# Nanobody substitutions against an SGNH domain-containing protein

An arginine stands out on one helix of the target, an SGNH domain-containing protein, offering a binder both a charged tip for hydrogen bonds and a long aliphatic stem for packing.

Target sequence: MFIVVYLLQALPSCIPDCVGTALAFTESGRPLRDIGDKLIIEDDFFARERIYEVEKRCRKCEIIDYFAVLADKEGHYLGYNPENNLMYLDREHHFNRFAKQRLQILYNRLAQEFESSKLFDHHEF

Starting nanobody: QVQLQESGGGLVQAGGSLRLSCTASGRTFSTNIMGWFRQAPGKDREFVAAINLLLGFTDNAGSVKGRFTISRDNAKNTVYLQMNSLKPEDTAVYYCAAGRGYRLKDIESYGYWGQGTQVTVSS

Predicted complex (target, then binder):
Amino acid sequence: MFIVVYLLQALPSCIPDCVGTALAFTESGRPLRDIGDKLIIEDDFFARERIYEVEKRCRKCEIIDYFAVLADKEGHYLGYNPENNLMYLDREHHFNRFAKQRLQILYNRLAQEFESSKLFDHHEF
Amino acid sequence: QVQLQESGGGLVQAGGSLRLSCTASGRTFSTNIMGWFRQAPGKDREFVAAINLLLGFTDNAGSVKGRFTISRDNAKNTVYLQMNSLKPEDTAVYYCAAGRGYRLKDIESYGYWGQGTQVTVSS
């Protein structure tokens, strides 16, 4: 029996009222990107290390890491997209539709790799 | 669980061009970035260029900006390094790398490496 277990990697937390803080910041007319990294708390280091340690001990585990589609080109997760100034979170700290559109890219890749695996499994050699 | 195969290296005159290819195979699901590093004799391995396979953004070392271009063909699990205006100082073994990280220039983001392909630029 072949089973793959997907492990979700940690993200930094948003500050308690990150949407309210972002809105207040932009009321002066400045683009959200000028806020830099002030909307997130860098609290994810130890959780990320724990997930990597689990993966090292688990041959059937794969890591899903949302940084792959949510971090900026410098490798920073900011809680928003600095190229279009759109937040990734709503007031309840759930991913909004803009984040979900980015996550869909990752899940589309997962679906494509799954379909490719099924095609190989059906071939007779 | 990811194998990388480079191709395209060789000998070329200064001012010339080469295109390197790197194809990934195996369990590539967690491979988010691919890139190229190089190592000249007696020197440390250095970053050349990399690409985020999901979003498509790239980064290049300052020494190769304007001359080298990285690109991808996700259907073939392949990245390319187009090297133009080659100089003798570009002579090195070029390694393809792949990783689950997200920091394109950080060598620790890359857990899988090819065997390397020699690029020699004669004056």
């Amino acid at each position: 029996m072949f089973i793959v277990v997907y492990l979700l990697q940690a993200l930094p937390s948003c500050i308690p009222d990150c949407v309210g803080t972002a809105l207040a910041f932009t009321e002066s007319g400045r683009p959200l990107r000028d806020i830099g990294d002030k909307l997130i708390i860098e609290d994810d280091f130890f959780a990320r290390e724990r997930i990597y340690e689990v993966e090292k001990r688990c041959r059937k585990c794969e890591i899903i890491d949302y940084f792959a589609v949510l971090a900026d080109k410098e490798g920073h997760y900011l809680g928003y997209n600095p190229e279009n100034n759109l937040m990734y979170l709503d007031r309840e700290h759930h991913f909004n539709r803009f984040a979900k559109q980015r996550l869909q890219i990752l899940y589309n890749r997962l679906a494509q790799e799954f379909e490719s695996s099924k095609l190989f499994d059906h071939h007779e050699f | 669980q990811v194998q990388l195969q480079e191709s395209g290296g060789g000998l070329v005159q200064a001012g010339g061009s080469l295109r390197l290819s790197c194809t990934a195979s195996g369990r590539t699901f967690s491979t988010n970035i691919m890139g190229w590093f190089r190592q000249a004799p007696g020197k440390d391995r250095e970053f050349v260029a990399a690409i985020n396979l999901l979003l498509g953004f790239t980064d290049n070392a300052g020494s190769v900006k304007g001359r080298f271009t990285i690109s991808r063909d996700n259907a073939k699990n392949t990245v390319y390094l187009q090297m133009n205006s080659l100089k003798p100082e570009d002579t090195a073994v070029y390694y393809c790398a792949a990783g689950r990280g997200y920091r394109l220039k950080d060598i620790e983001s890359y857990g899988y490496w090819g065997q390397g392909t020699q690029v020699t630029v004669s004056s």

All structures and outcomes are computed rather than measured, with changes in binding reflecting how a model judges each variant's interface. Numbering is sequential along each chain and follows no antibody scheme.

That arginine, target R109, initially hydrogen-bonds with binder T28 and T31 in CDR1 and lies against L54 in CDR2. CDR2 also covers target A68 and V69 and reaches the loop carrying D72 and K73. In CDR3, binder R100 pairs with target E55, while Y102 and R103 rest on target G75.

## F57D

Against the starting design, the predicted binding outcome for F57D is a wash. Binder F57, in CDR2, lies against target D72 and K73, whereas aspartate keeps no steady contact. Elsewhere, binder R27 gains hydrogen bonds to the backbone of target R59 and C61. The ring appears dispensable, but the starting design remains the running best.

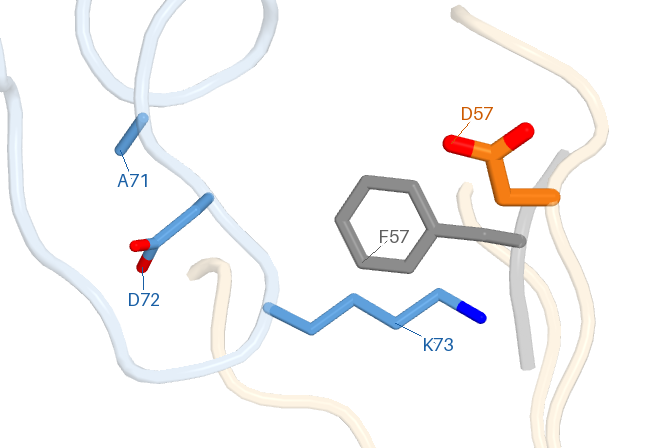
F57D beside target A71, D72 and K73, with the old side chain gray, the new one orange and target residues blue. These views use one predicted model apiece and draw its polar contacts as dashes; the discussion ignores those that don't recur across predictions.

## L53I

Carrying L53I, the binder is expected to attach about as firmly as before. This CDR2 leucine has no lasting contact, and isoleucine only grazes target R109. Binder Y102 gains contacts with target D65 and A68, without evident benefit. Exchanging isomers at the interface's edge probably matters little, and L53 stays.

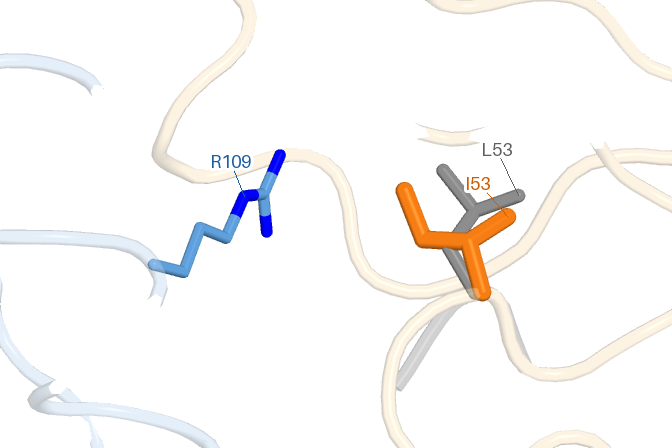
L53I near target R109.

## F57G

Consider F57G: relative to the running best, predicted affinity is lowered. The model cannot place this variant reliably, so its contacts are unknown. Since aspartate also gives up the packing on target D72 and K73 without penalty, the likelier cause is glycine's flexibility loosening CDR2. The substitution is dropped.

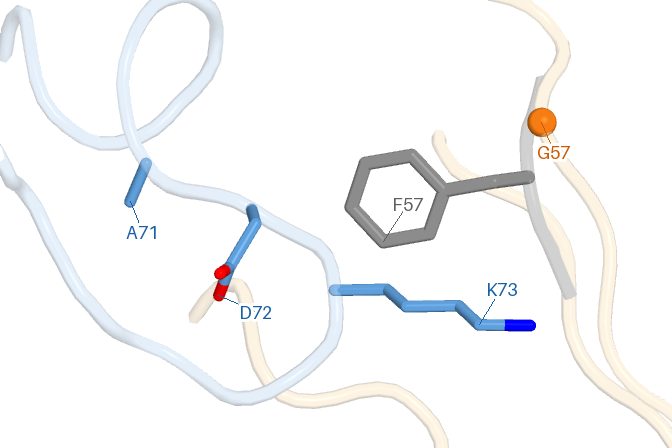
F57G beside target A71, D72 and K73.

## R103A

Bearing R103A, the binder is predicted to bind more strongly. The CDR3 arginine rests on target G75, while alanine sits against E74. Binder T58 gains a backbone hydrogen bond to target K73, and binder Y102 both packs against and hydrogen-bonds to target D65, although binder N32 leaves target A68. A small side chain may let the neighbouring residues settle around the target loop. This variant becomes the running best.

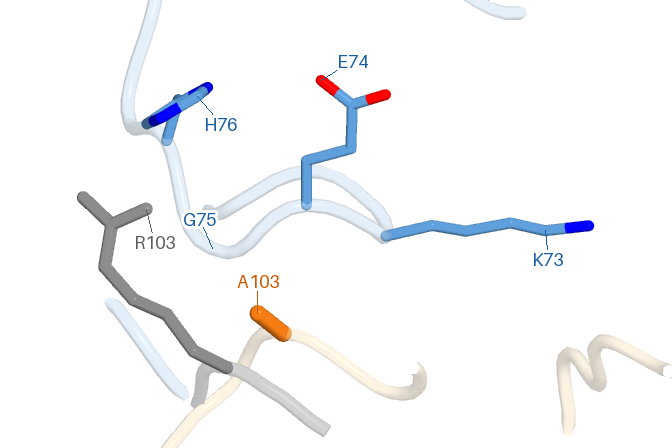
R103A with target K73, E74, G75 and H76.

## R27H

Compared with the running best, the computed outcome for R27H is neither gain nor loss. In CDR1, the arginine's salt bridge to target E62 becomes a histidine hydrogen bond. Packing is lost between binder F29 and target R109, and between binder Y102 and target D65. A full positive charge seems unnecessary here, but R27 is retained.

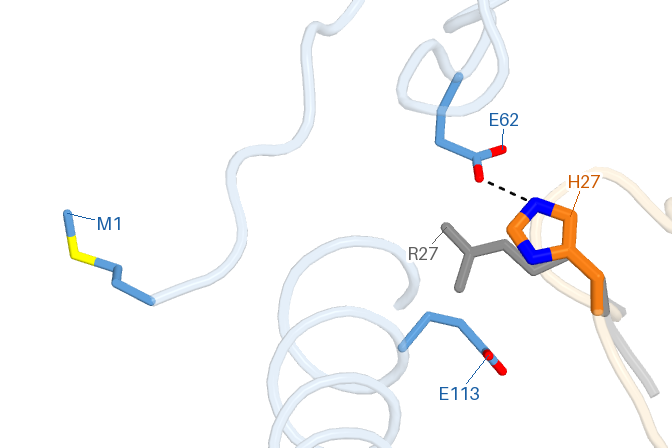
R27H with target M1, E62 and E113.

## R27Y

With R27Y, the binder is modelled to hold the target about equally firmly. Tyrosine gives up the salt bridge to target E62 and merely brushes E113, while binder D59 gains packing against target K73. Position 27 thus appears tolerant, and the running best is unchanged.

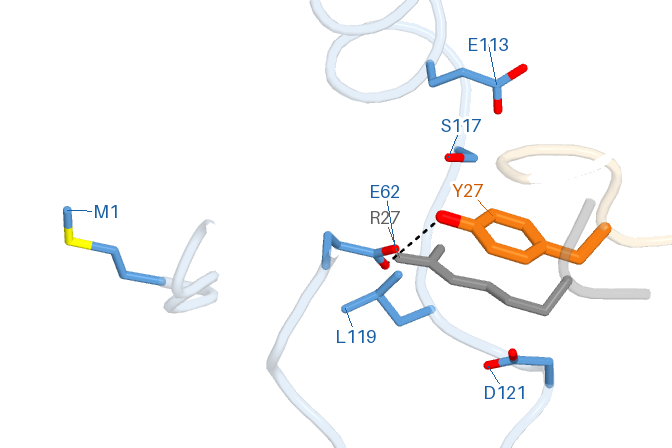
R27Y among target residues including E62, E113 and S117.

## D59R

D59R lowers the predicted affinity relative to the running best. Binder D59, in CDR2, lightly touches target K73, and the arginine variant has no dependable modelled placement. Reversing the charge beside a lysine plausibly turns attraction into repulsion, so even a faint contact may constrain the chemistry. D59 is kept.

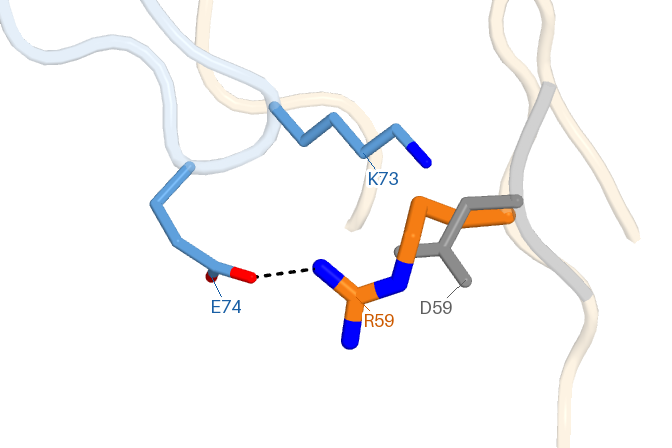
D59R beside target K73 and E74.

## L55Y

Bearing L55Y, the binder is expected to bind far less strongly. The CDR2 leucine packs against V69 on a target helix, but with tyrosine no trustworthy complex emerges. A longer, rigid ring with a polar hydroxyl may fit poorly on this small hydrophobic patch. L55 stays.

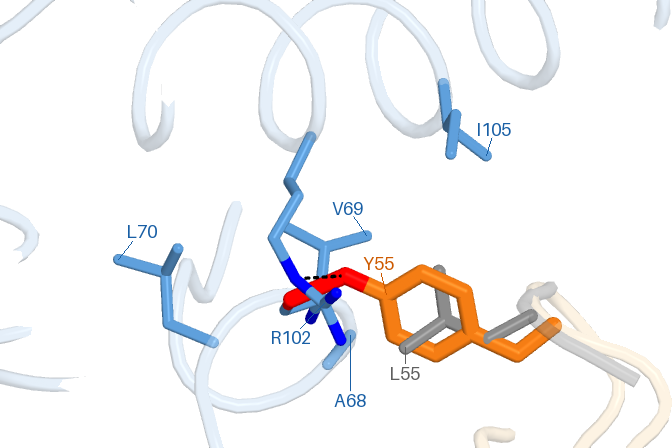
L55Y with target A68, V69, R102 and I105.

## L55R + R100L + A103L

The predicted binding outcome for L55R + R100L + A103L is a large loss against the running best. The substitutions put a charge where leucine meets target V69, remove the salt bridge to target E55, and add bulk beside target E74. Any of these could hurt, but the binding geometry is uncertain and their effects cannot be separated. None is carried forward.

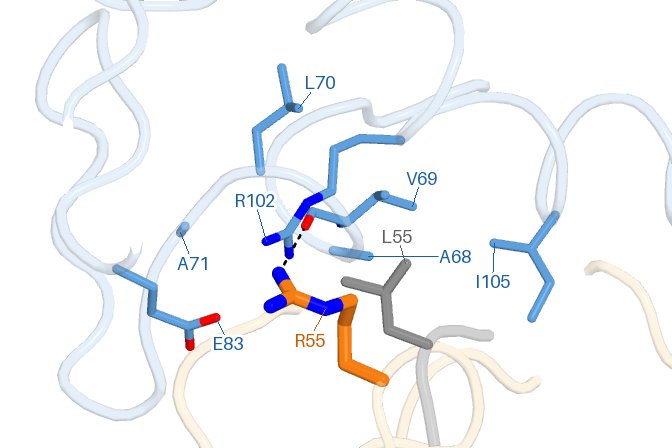
The L55R substitution among target residues including V69, E83, R102 and I105.

## R100W

Carrying R100W, the binder is predicted to attach far less firmly. Tryptophan cannot reproduce the salt bridge from this CDR3 arginine to target E55, and the model finds no convincing arrangement for the variant. This single substitution shows that position 100 is sensitive, whether through the lost charge or the bulky ring. R100 is retained.

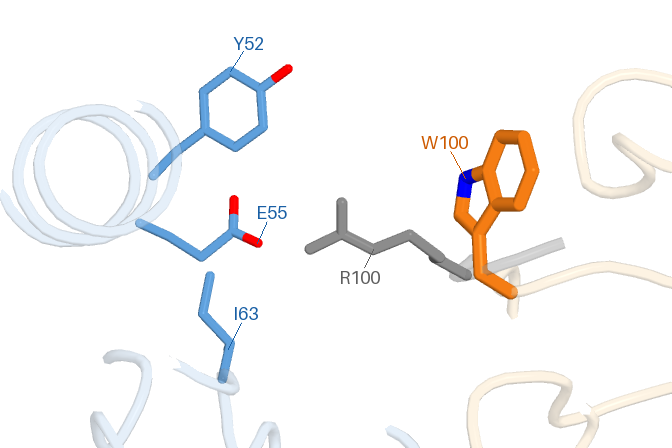
R100W with target Y52, E55 and I63.

## L54F + T58N + R100Y

Consider L54F + T58N + R100Y, for which computed affinity falls far below that of the running best. Beforehand, binder L54 nestles among target A68, V69 and R109, T58 makes a backbone hydrogen bond to target K73, and R100 pairs with target E55. The new contacts cannot be assigned reliably. Another aromatic at position 100 might alone explain the loss, which leaves the other substitutions unjudged. All are discarded.

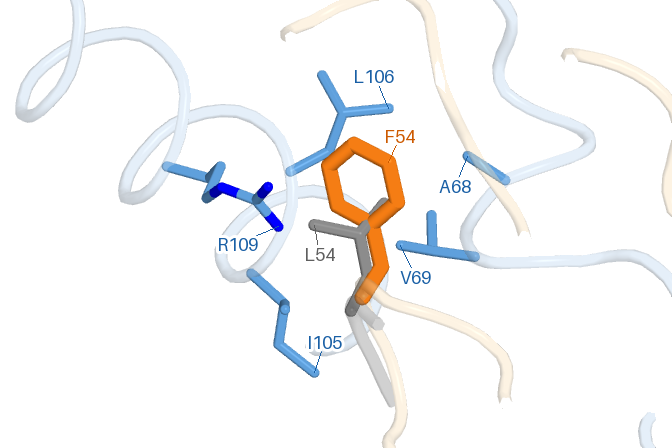
The L54F substitution with target A68, V69, I105, L106 and R109.

## N52E

With N52E, the binder is modelled to bind much more weakly. Binder N52, in CDR2, only skims target A68 in the running best, though it hydrogen-bonds to that residue's backbone in the starting design. Glutamate yields no secure placement. Its side chain is longer, charged and unable to donate a hydrogen bond, which probably suits this spot poorly. N52 stays.

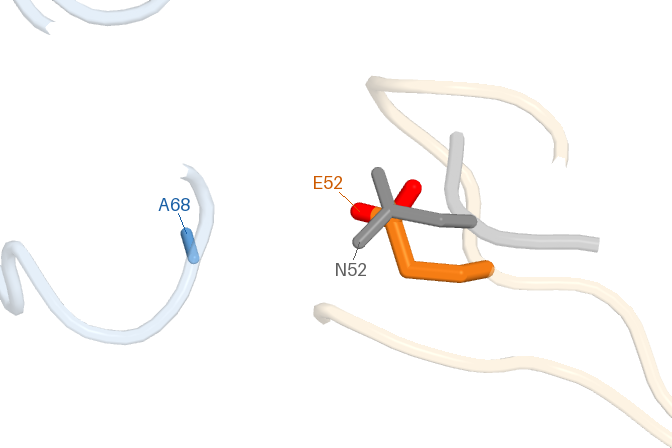
N52E beside target A68.

## Y102T

Against the running best, the predicted binding outcome for Y102T is a gain. The CDR3 tyrosine hydrogen-bonds to target D65 and lies across D65, F67, A68 and A71. Threonine keeps only the packing on F67 and A71. These reduced contacts do not explain the gain, though a compact residue may be easier to accommodate. Y102T joins R103A in the running best.

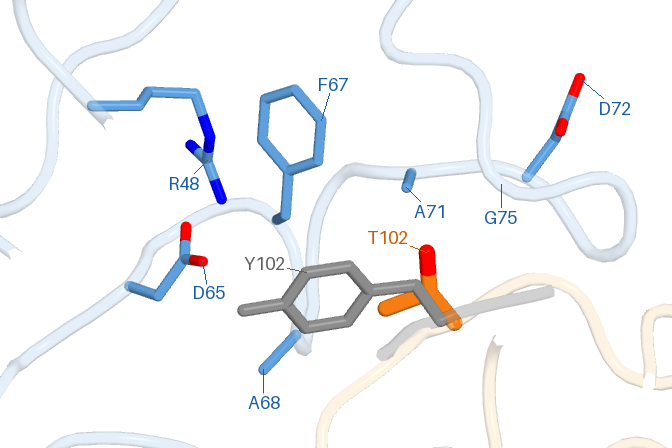
Y102T among target residues including D65, F67, A68 and A71.

## F57T

Carrying F57T, the binder is expected to attach more firmly. Phenylalanine here leans on target K73, whereas threonine has no persistent partner. Binder N52 regains its hydrogen bond to the backbone of target A68, while binder T58 loses its bond to K73. Aspartate is neutral and glycine harmful at this position, albeit in an earlier background, so β-branched threonine may help by supporting the shape of CDR2. F57T is carried forward.

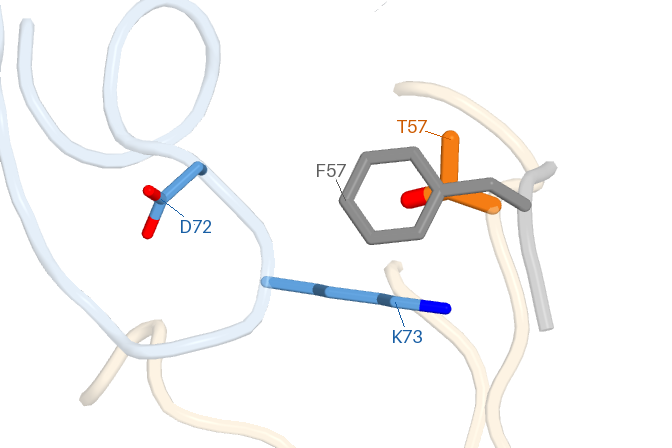
F57T beside target D72 and K73.

## F29L + S30V + L53V

Together, F29L + S30V + L53V raise the predicted affinity above that of the running best. In CDR1, L29 preserves phenylalanine's packing on target E62, L110 and E113, and adds packing and a backbone hydrogen bond with R109. V30 gives up serine's light touch on target E62 and I63, while V53 in CDR2 just reaches R109. Binder R27 also gains a salt bridge to target E55, and binder T28 a hydrogen bond to target E113.

CDR1 may now sit more snugly along the target helix, but no single substitution can be credited. All are kept.

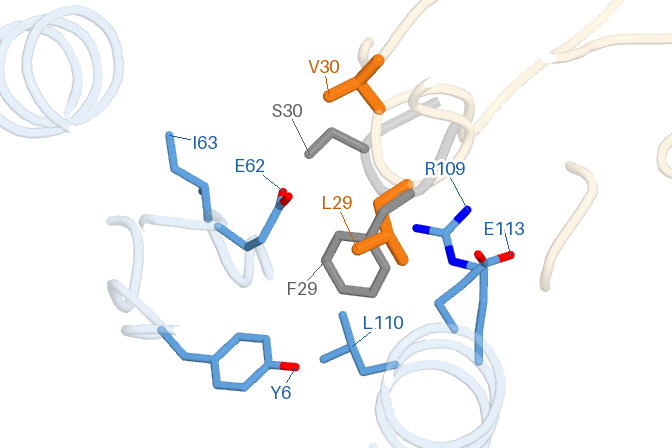
F29L + S30V with target E62, I63, R109, L110 and E113.

## F29L + S30V + L53V + F57T + Y102T + R103A

The overall best design combines these substitutions. It is predicted to bind far better than the starting nanobody, and its interface is modelled with confidence.

Final sequence: QVQLQESGGGLVQAGGSLRLSCTASGRTLVTNIMGWFRQAPGKDREFVAAINVLLGTTDNAGSVKGRFTISRDNAKNTVYLQMNSLKPEDTAVYYCAAGRGTALKDIESYGYWGQGTQVTVSS

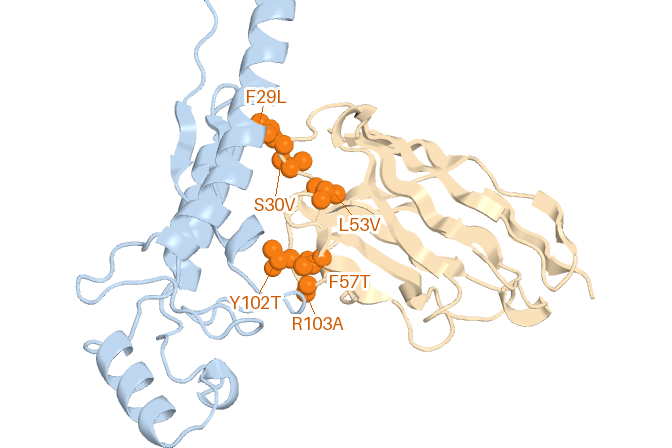
The whole final complex, with the target pale blue, the binder pale orange and side chains that differ from the start as orange spheres.

## What the target asks of a binder

The predictions favor aliphatic packing around target R109. Binder L29 lies against R109, L110 and E113, L54 against A68, V69, I105 and R109, and L55 against V69 and R102. Hydrogen bonds surround this patch, from binder T31 and N32 to target R109, and from the small, neutral N52 to the backbone of target A68.

They also favor complementary charges, with binder R100 opposite target E55 and binder D59 opposite target K73. Binder R27 forms salt bridges too, but appears replaceable where tested. Compact side chains are preferred at binder positions 57, 102 and 103, around the target loop from A71 to G75.

The substitutions to avoid, on these predictions, are glutamate at binder position 52, tyrosine at 55, glycine at 57, arginine at 59 and tryptophan at 100, where every variant lacking the arginine fares far worse.